Side-chain changes in a minibinder against a bacterial cyclic nucleotide-binding protein

The target was a bacterial cyclic nucleotide-binding domain-containing protein, possibly one domain of a longer chain, with the sequence: MTAPKGFHSSDLFSKLTVDEIKRLDEVSFTKDFAEGESVFEFNQACSHLYMLMEGTVHLMLPSGDGQFDFAFAKVAKNEIFGLSSLMKSPRYTAAARSMTSSRVLMIEADPLIKILEQNQVVGFDIINAVSRIYYHRYLSMLRKLKDIVDHALEIE

The site lay along the target's C-terminal helical stretch and the loops and strand beside it. The starting design was a helical minibinder of 76 residues: MKNFKYLKEAIEIFEGEKFEKIFKKISENYTDAFYDFAELFFYIPEIINSPDEEEAEKILKKLKEKYEKLLKEFGI

The predicted pose of the binder on its target:
Amino acid sequence: MTAPKGFHSSDLFSKLTVDEIKRLDEVSFTKDFAEGESVFEFNQACSHLYMLMEGTVHLMLPSGDGQFDFAFAKVAKNEIFGLSSLMKSPRYTAAARSMTSSRVLMIEADPLIKILEQNQVVGFDIINAVSRIYYHRYLSMLRKLKDIVDHALEIE
Amino acid sequence: MKNFKYLKEAIEIFEGEKFEKIFKKISENYTDAFYDFAELFFYIPEIINSPDEEEAEKILKKLKEKYEKLLKEFGI
């Protein structure tokens, strides 16, 4: 397994020590996803935190009729996703789909959590940052949903 | 769609000032209450995916009950 270079260029992990980054490398790997391939499904048991290294990933909620997914966010390069894995949630609260051929860094959540808990100062800052990203991403999704709902209710 | 009115009501909870205040308290301390807070987020997809109006309303009531418990827990 080749150590991914994204850790050093990531704002989120920039304050971790060299030893901590090495420990993350040992529980991380990159994986290529084909266009249309699922990275993780809604309600799937959490196992990894993900970071987009190349390509395009959308976050989405499944539709009620199963015909289409509601895409609410585009993951930027070097941006993390699958944040439920660090929010003490047992399952992902969204689905992630590769929209083009993509390369994704996969970090095992349980070892990551242990590293963060053992470095209380930096670990707390990282968890706090992740929780803010999760919260704002969720609010952004709700804003898009509200626009759809308000439009539908106004017409009816 | 009847589910839209229940979805709208749920969204309004998450956009409220009290909900933001809970988030700020939890995020500053990373307590075990964070799981209870994160659980609220599952209710939006459940309402979207509800097969009928009766189920959507039931899910909204569950969301409100858990939200009210969090408000009480944090003294808000």
């Amino acid at each position: 397994m080749t150590a991914p270079k994204g850790f050093h260029s990531s704002d989120l992990f920039s304050k971790l020590t060299v030893d901590e980054i090495k420990r993350l490398d040992e529980v991380s790997f990159t994986k290529d996803f084909a266009e249309g391939e699922s990275v993780f499904e809604f309600n799937q048991a959490c196992s990894h935190l993900y970071m987009l290294m190349e390509g395009t990933v959308h976050l989405m909620l499944p539709s009620g009729d199963g015909q289409f997914d509601f895409a609410f966010a585009k993951v930027a390069k070097n941006e993390i996703f699958g944040l439920s894995s660090l929010m003490k949630s047992p399952r992902y609260t969204a689905a992630a789909r590769s929209m083009t051929s993509s390369r994704v860094l996969m970090i095992e959540a349980d070892p990551l959590i242990k590293i963060l808990e053992q470095n209380q100062v930096v670990g707390f800052d990282i968890i706090n940052a992740v929780s803010r990203i999760y919260y704002h991403r969720y609010l952004s999704m709700l804003r898009k949903l509200k626009d759809i709902v308000d439009h539908a209710l106004e017409i009816e | 769609m009847k589910n839209f009115k229940y979805l709208k009501e749920a969204i309004e909870i998450f956009e409220g000032e009290k909900f933001e205040k809970i988030f700020k308290k939890i995020s500053e301390n990373y307590t075990d209450a964070f799981y209870d807070f994160a659980e609220l987020f599952f209710y939006i997809p459940e309402i979207i995916n509800s097969p009928d109006e009766e189920e959507a309303e039931k899910i909204l009531k569950k969301l409100k009950e858990k939200y009210e418990k969090l408000l009480k827990e944090f003294g808000i």

All structures and binding outcomes described here were computed predictions, and none was measured. Each trial was made from, and compared with, the best design so far, called the parent sequence.

Trial 1 combined K8A and S27H. K8, in the binder's first helix, lay against target V149 and L153 and formed a salt bridge with D150; S27, in the second helix, only grazed the target. With these swapped in, the design ended up a weaker predicted binder. H27 met target N128 and hydrogen-bonded to R132, but A8 scarcely reached V149 and L153. Shortening residue 8 may have outweighed the new contacts.

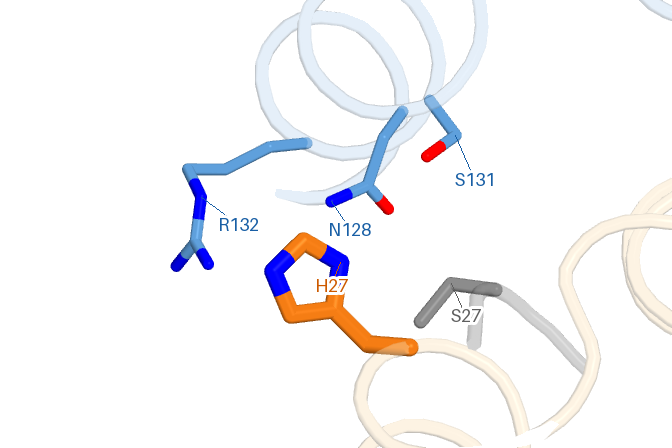
S27H beside target N128, S131 and R132, with the old side chain gray, the new one orange and target residues blue. Throughout, dashed lines are the polar contacts of just the one model drawn; only those that persist from model to model count as bonds in the text.

Trial 2 introduced F4L, K24E, S27L and Y30R. F4 covered target V149, A152 and L153, while K24 and S27 made little contact. Y30, in a loop, touched target K88, F124 and I127 and hydrogen-bonded to the L86 backbone. The outcome for predicted engagement was an improvement, and all four changes were kept. L4 retained the same partners, R30 rested on target F124, and E24 formed a salt bridge with target R132, which L27 also touched. Meeting both the charge and the aliphatic stem of that arginine plausibly helped, though no change was tested alone.

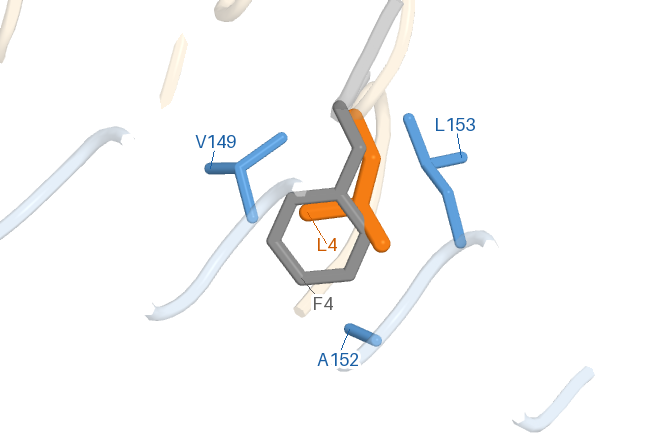
F4L beside target V149, A152 and L153.

Trial 3 joined K8F to three changes in the third helix, Y35S, F41W and F42V. K8 paired with target D150, Y35 lay along target K88 to P90, and F41 met target Y134 and Y138. Binder F42 touched target F42 and R91 to T93. On evaluation, this design was predicted to bind far more weakly than the parent sequence. F8 touched target V149 and W41 added Y135, but S35 and V42 hardly reached the target. Removing two rings from the target's loops may have contributed.

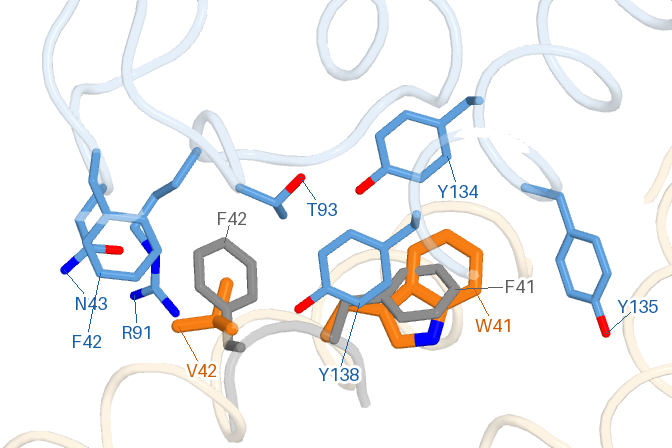
Binder changes F41W and F42V among target F42, R91, T93, Y134, Y135 and Y138.

Trial 4 paired L7Y with F41W. L7 sat against target L145 and V149, and F41 against target Y134 and Y138. Swapping these in left a far weaker predicted binder. It could not be placed reliably on the target, so contacts offered no explanation. Either larger side chain might have crowded the interface.

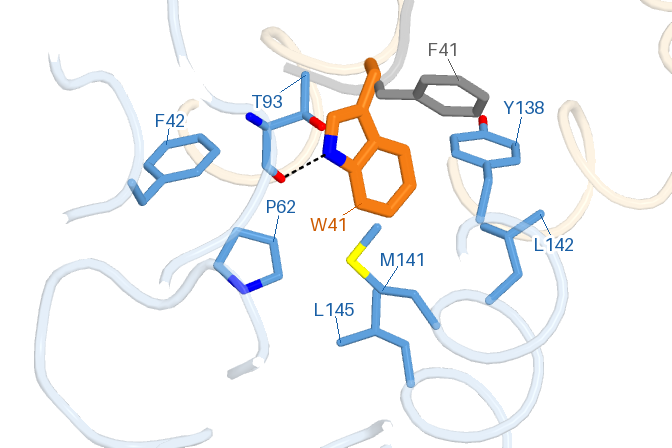
F41W shown with target F42, P62, T93, Y138, M141, L142 and L145.

Trial 5 made the changes I11F, F23L, R30D and A38W. I11 contacted target L142, L145 and K146, F23 contacted target S131, R132 and Y135, R30 touched target F124, and A38 grazed target Y134. The outcome for modelled engagement was a large loss. No dependable arrangement of the complex emerged, and the effects of added bulk, a lost ring and a reversed charge could not be separated.

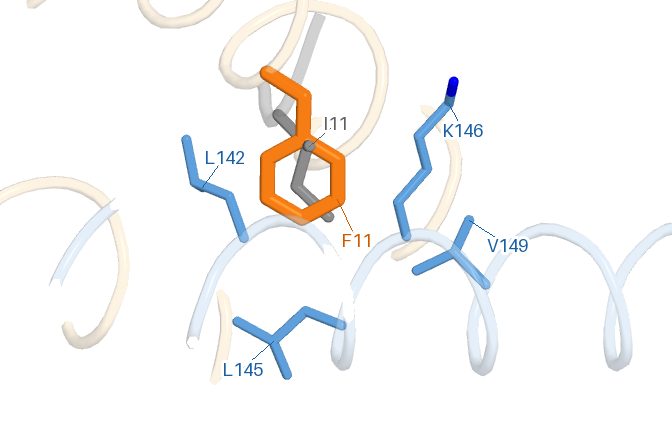
I11F shown with target L142, L145, K146 and V149.

Trial 6 evaluated L7N and R30A, replacing the leucine on target L145 and V149 and the arginine on target F124. This design was predicted to bind far more weakly than the parent sequence. Its position on the target was again uncertain. A polar asparagine would probably suit that hydrophobic patch poorly, although R30A may have shared the blame.

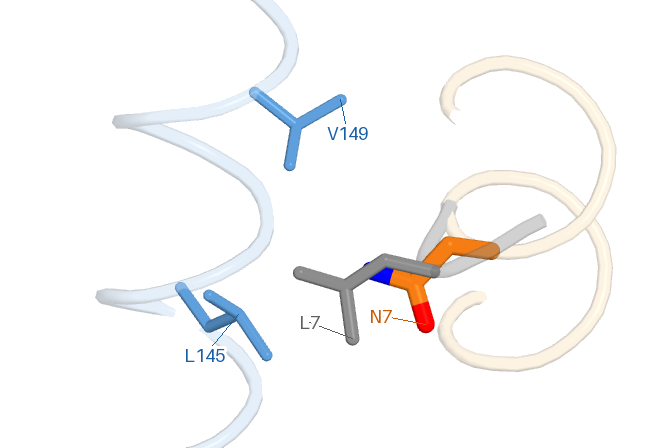
L7N shown with target L145 and V149.

Trial 7 combined E24D, L27F, D32N and P45L. E24 and L27 both engaged target R132, D32 formed a salt bridge with target K88, and P45 rested on target F42. With these swapped in, predicted binding ended up much weaker. F27 met target N128 and L45 added target L61 and T93, but both salt bridges disappeared. A looser hold on R132 or the loss of the proline could have been responsible.

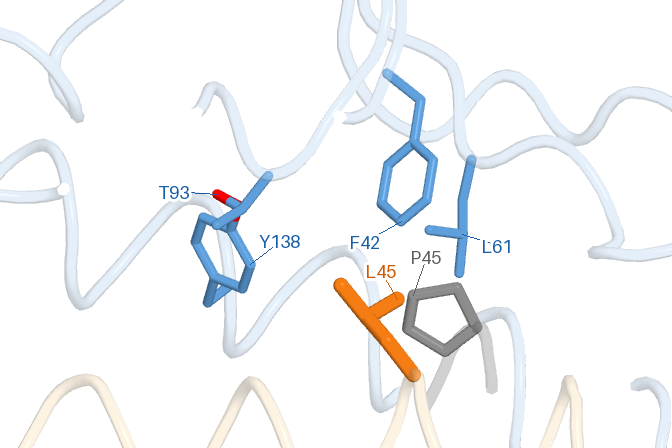
P45L beside target F42, L61, T93 and Y138.

Trial 8 tested D32E alone, lengthening the acid paired with target K88. The outcome for predicted engagement was essentially no change, and the parent sequence was retained. E32 made no lasting target contact, which suggested that this salt bridge contributed little.

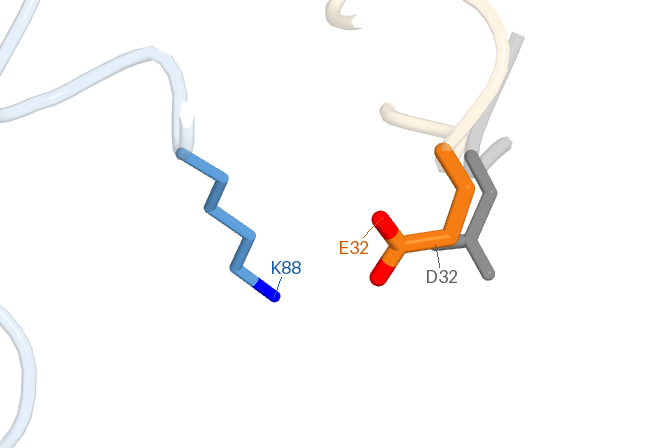
D32E beside target K88.

Trial 9 evaluated E15L in the first helix, where the glutamate lay against target K146 in a salt bridge. This design was predicted to bind more strongly and became the parent sequence. L15 contacted target L142 and R143 instead. Covering nonpolar surface was probably worth more than an ion pair that competed with water.

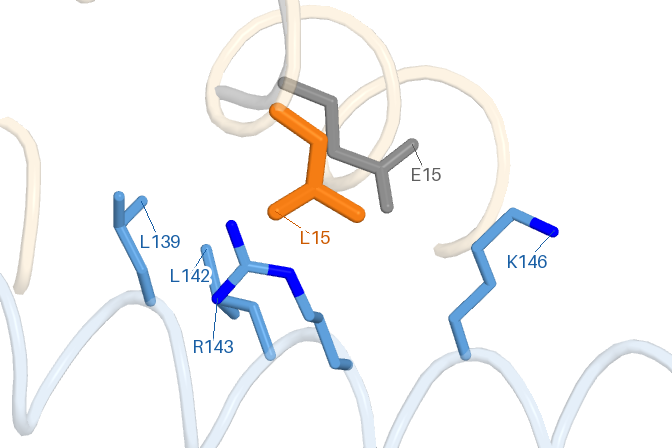
E15L beside target L139, L142, R143 and K146.

Trial 10 paired F37Y with F41N. F37 lay on target Y135, and F41 on target Y134 and Y138. After the swap, predicted binding ended up much like that of the parent sequence, and neither change was kept. Y37 added target Y134, while N41 touched target T93 and Y138, with a hydrogen bond to Y134 and a backbone hydrogen bond to Y138. These contacts may have compensated for the missing ring.

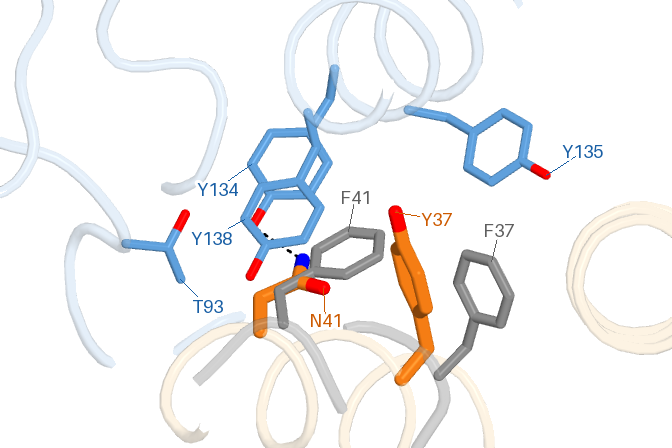
F41N and F37Y among target T93, Y134, Y135 and Y138.

Trial 11 introduced K8R and A38F. K8 paired with target D150 and touched L153, but sat near the like charge of target K146; A38 had no steady partner. The outcome for computed engagement was an improvement, and both changes were carried forward. R8 lay on target V149 and L153 without the salt bridge, and F38 reached target M87, S131 and Y134. Binder L27 gained a backbone hydrogen bond to target N128, and binder R30 bonded to N128 and the F124 backbone. Filling space and easing repulsion were both plausible causes.

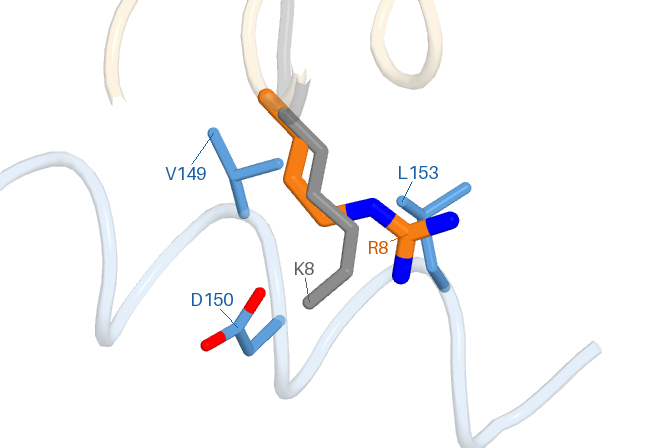
K8R beside target V149, D150 and L153.

Trial 12 evaluated F14L, replacing a first-helix ring that spanned target Y138 and L142. This design was expected to bind more weakly than the parent sequence. L14 kept only target L142, and several other contacts shifted. The ring's reach to Y138 probably mattered.

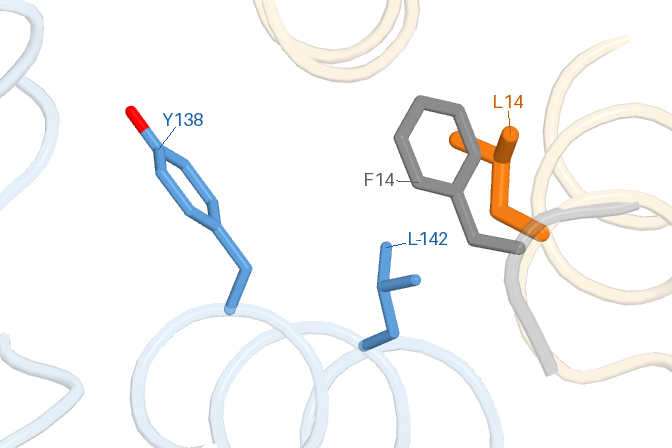
F14L beside target Y138 and L142.

Trial 13 tested L15W, at a leucine that now touched target L139 and R143. With tryptophan swapped in, the design ended up a weaker predicted binder. W15 kept both partners and added target L142 and K146, so the contacts did not explain the loss. The bulky indole may have fitted less comfortably.

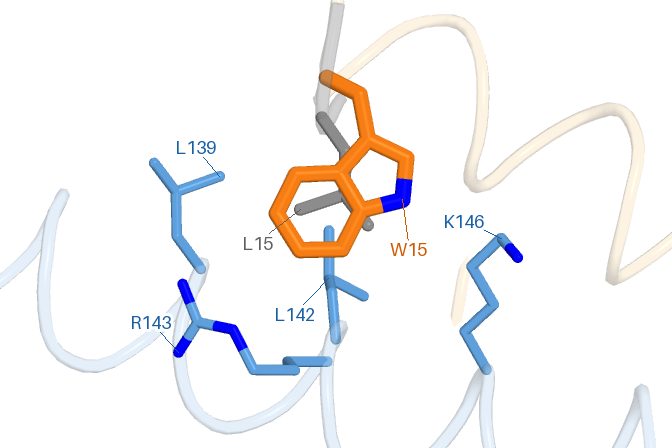
L15W beside target L139, L142, R143 and K146.

Trial 14 combined E20Q and F38L. E20 only brushed target Y135, whereas F38 sat among target M87, S131 and Y134. The outcome for predicted engagement was a loss. Q20 remained peripheral, and L38 exchanged target S131 for S89. Leucine probably filled this space less well, although an effect of removing the charge at position 20 could not be excluded.

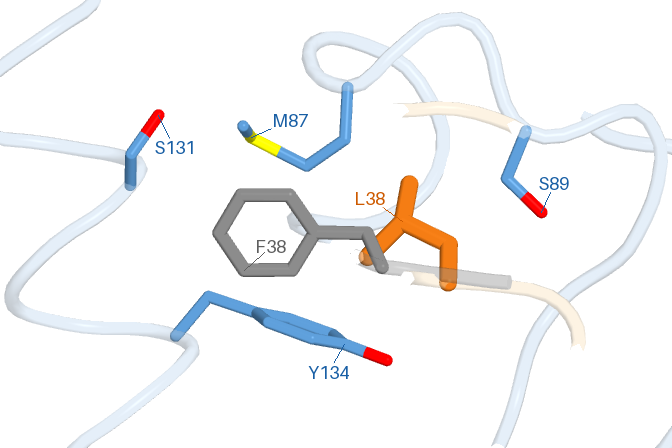
F38L among target M87, S89, S131 and Y134.

Trial 15 evaluated I11E and Y35V. I11 lay against target L142, L145 and K146, and Y35 against target M87 and K88. This design was predicted to bind more weakly than the parent sequence. E11 lost target L142 and formed no salt bridge with K146, while V35 scarcely reached the target loop. Either a charge beside leucines or the missing ring could have been costly.

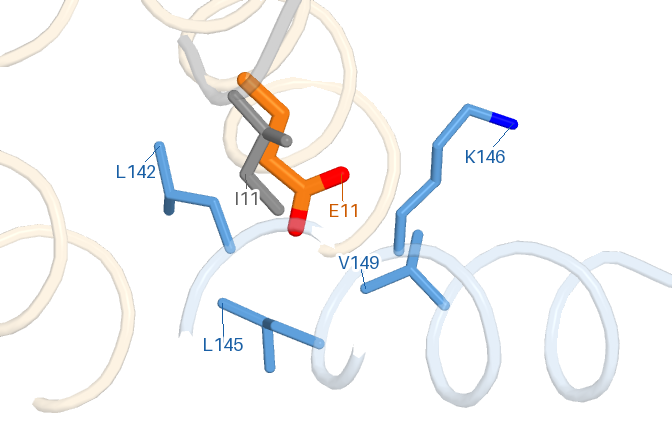
I11E beside target L142, L145, K146 and V149.

Trial 16 tested P45I, at the third-helix proline resting on target F42 and L61. Swapping in isoleucine gave a weaker predicted binder. I45 kept both partners, but binder F14 lost target Y138, and binder L27 and R30 each lost a hydrogen bond. Proline may have shaped the helix in a way that helped seat the whole binder.

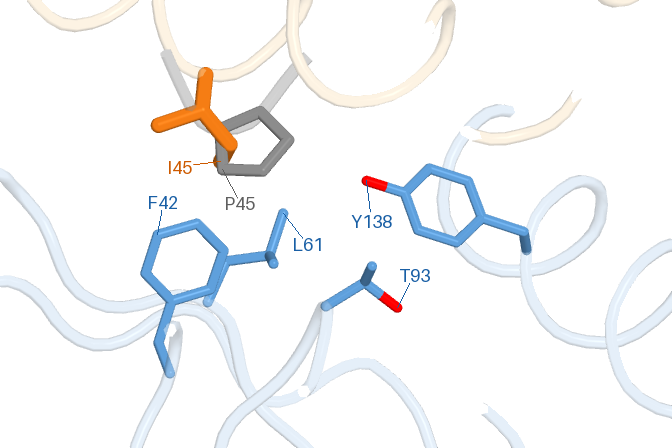
P45I beside target F42, L61, T93 and Y138.

Trial 17 tested N49H, where the asparagine touched target G64 and hydrogen-bonded to its backbone. The outcome for modelled engagement was no appreciable change, and N49 was retained. H49 contacted target F42, P62 and G64 and bonded to the P62 backbone, apparently exchanging one hydrogen bond for another of similar value.

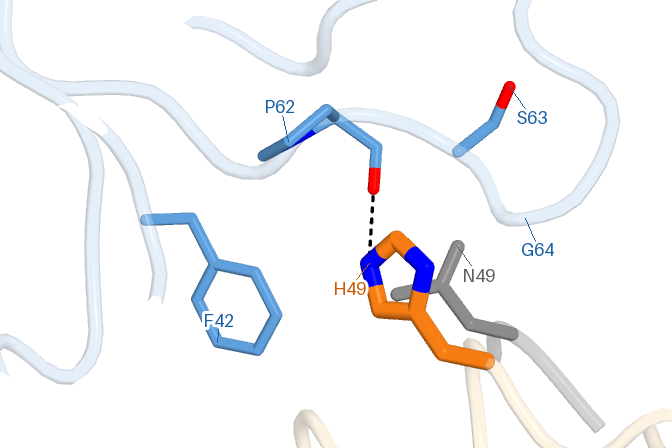
N49H beside target F42, P62, S63 and G64.

The best design was that of trial 11, which carried F4L, K8R, E15L, K24E, S27L, Y30R and A38F and was predicted to bind far better than the starting design. Its sequence was: MKNLKYLREAIEIFLGEKFEKIFEKILENRTDAFYDFFELFFYIPEIINSPDEEEAEKILKKLKEKYEKLLKEFGI

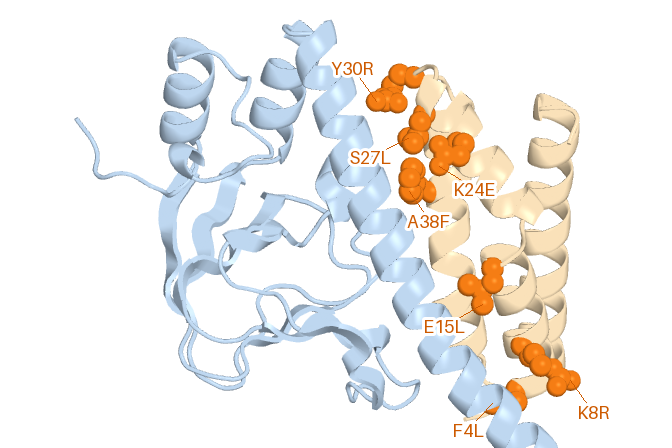
The final complex, with the target pale blue, the binder pale orange and side chains that differ from the start as orange spheres.

Overall, the predictions favored a broad hydrophobic face with closely fitted side chains. Aliphatic binder residues at 4, 7, 11 and 15, with a long side chain at 8, covered the target from L139 to L153. Binder phenylalanines at 14, 19, 23, 37, 38 and 41 surrounded target Y134, Y135 and Y138, while binder F34, Y35, F42 and P45 met the target's loops. Single changes supported phenylalanine at 14, leucine at 15 and proline at 45. Support for R8 and F38, and for binder E24, L27 and R30 facing target R132, N128 and F124, came only from combined changes. Binder positions 32 and 49 tolerated other polar residues, and 41 accepted asparagine alongside Y37.

The predictions disfavored leucine at 14, tryptophan at 15 and isoleucine at 45. Less certainly, because other changes accompanied them, they also argued against polar residues at 7 and 11, small residues at 35 and 42, and tryptophan at 38 or 41.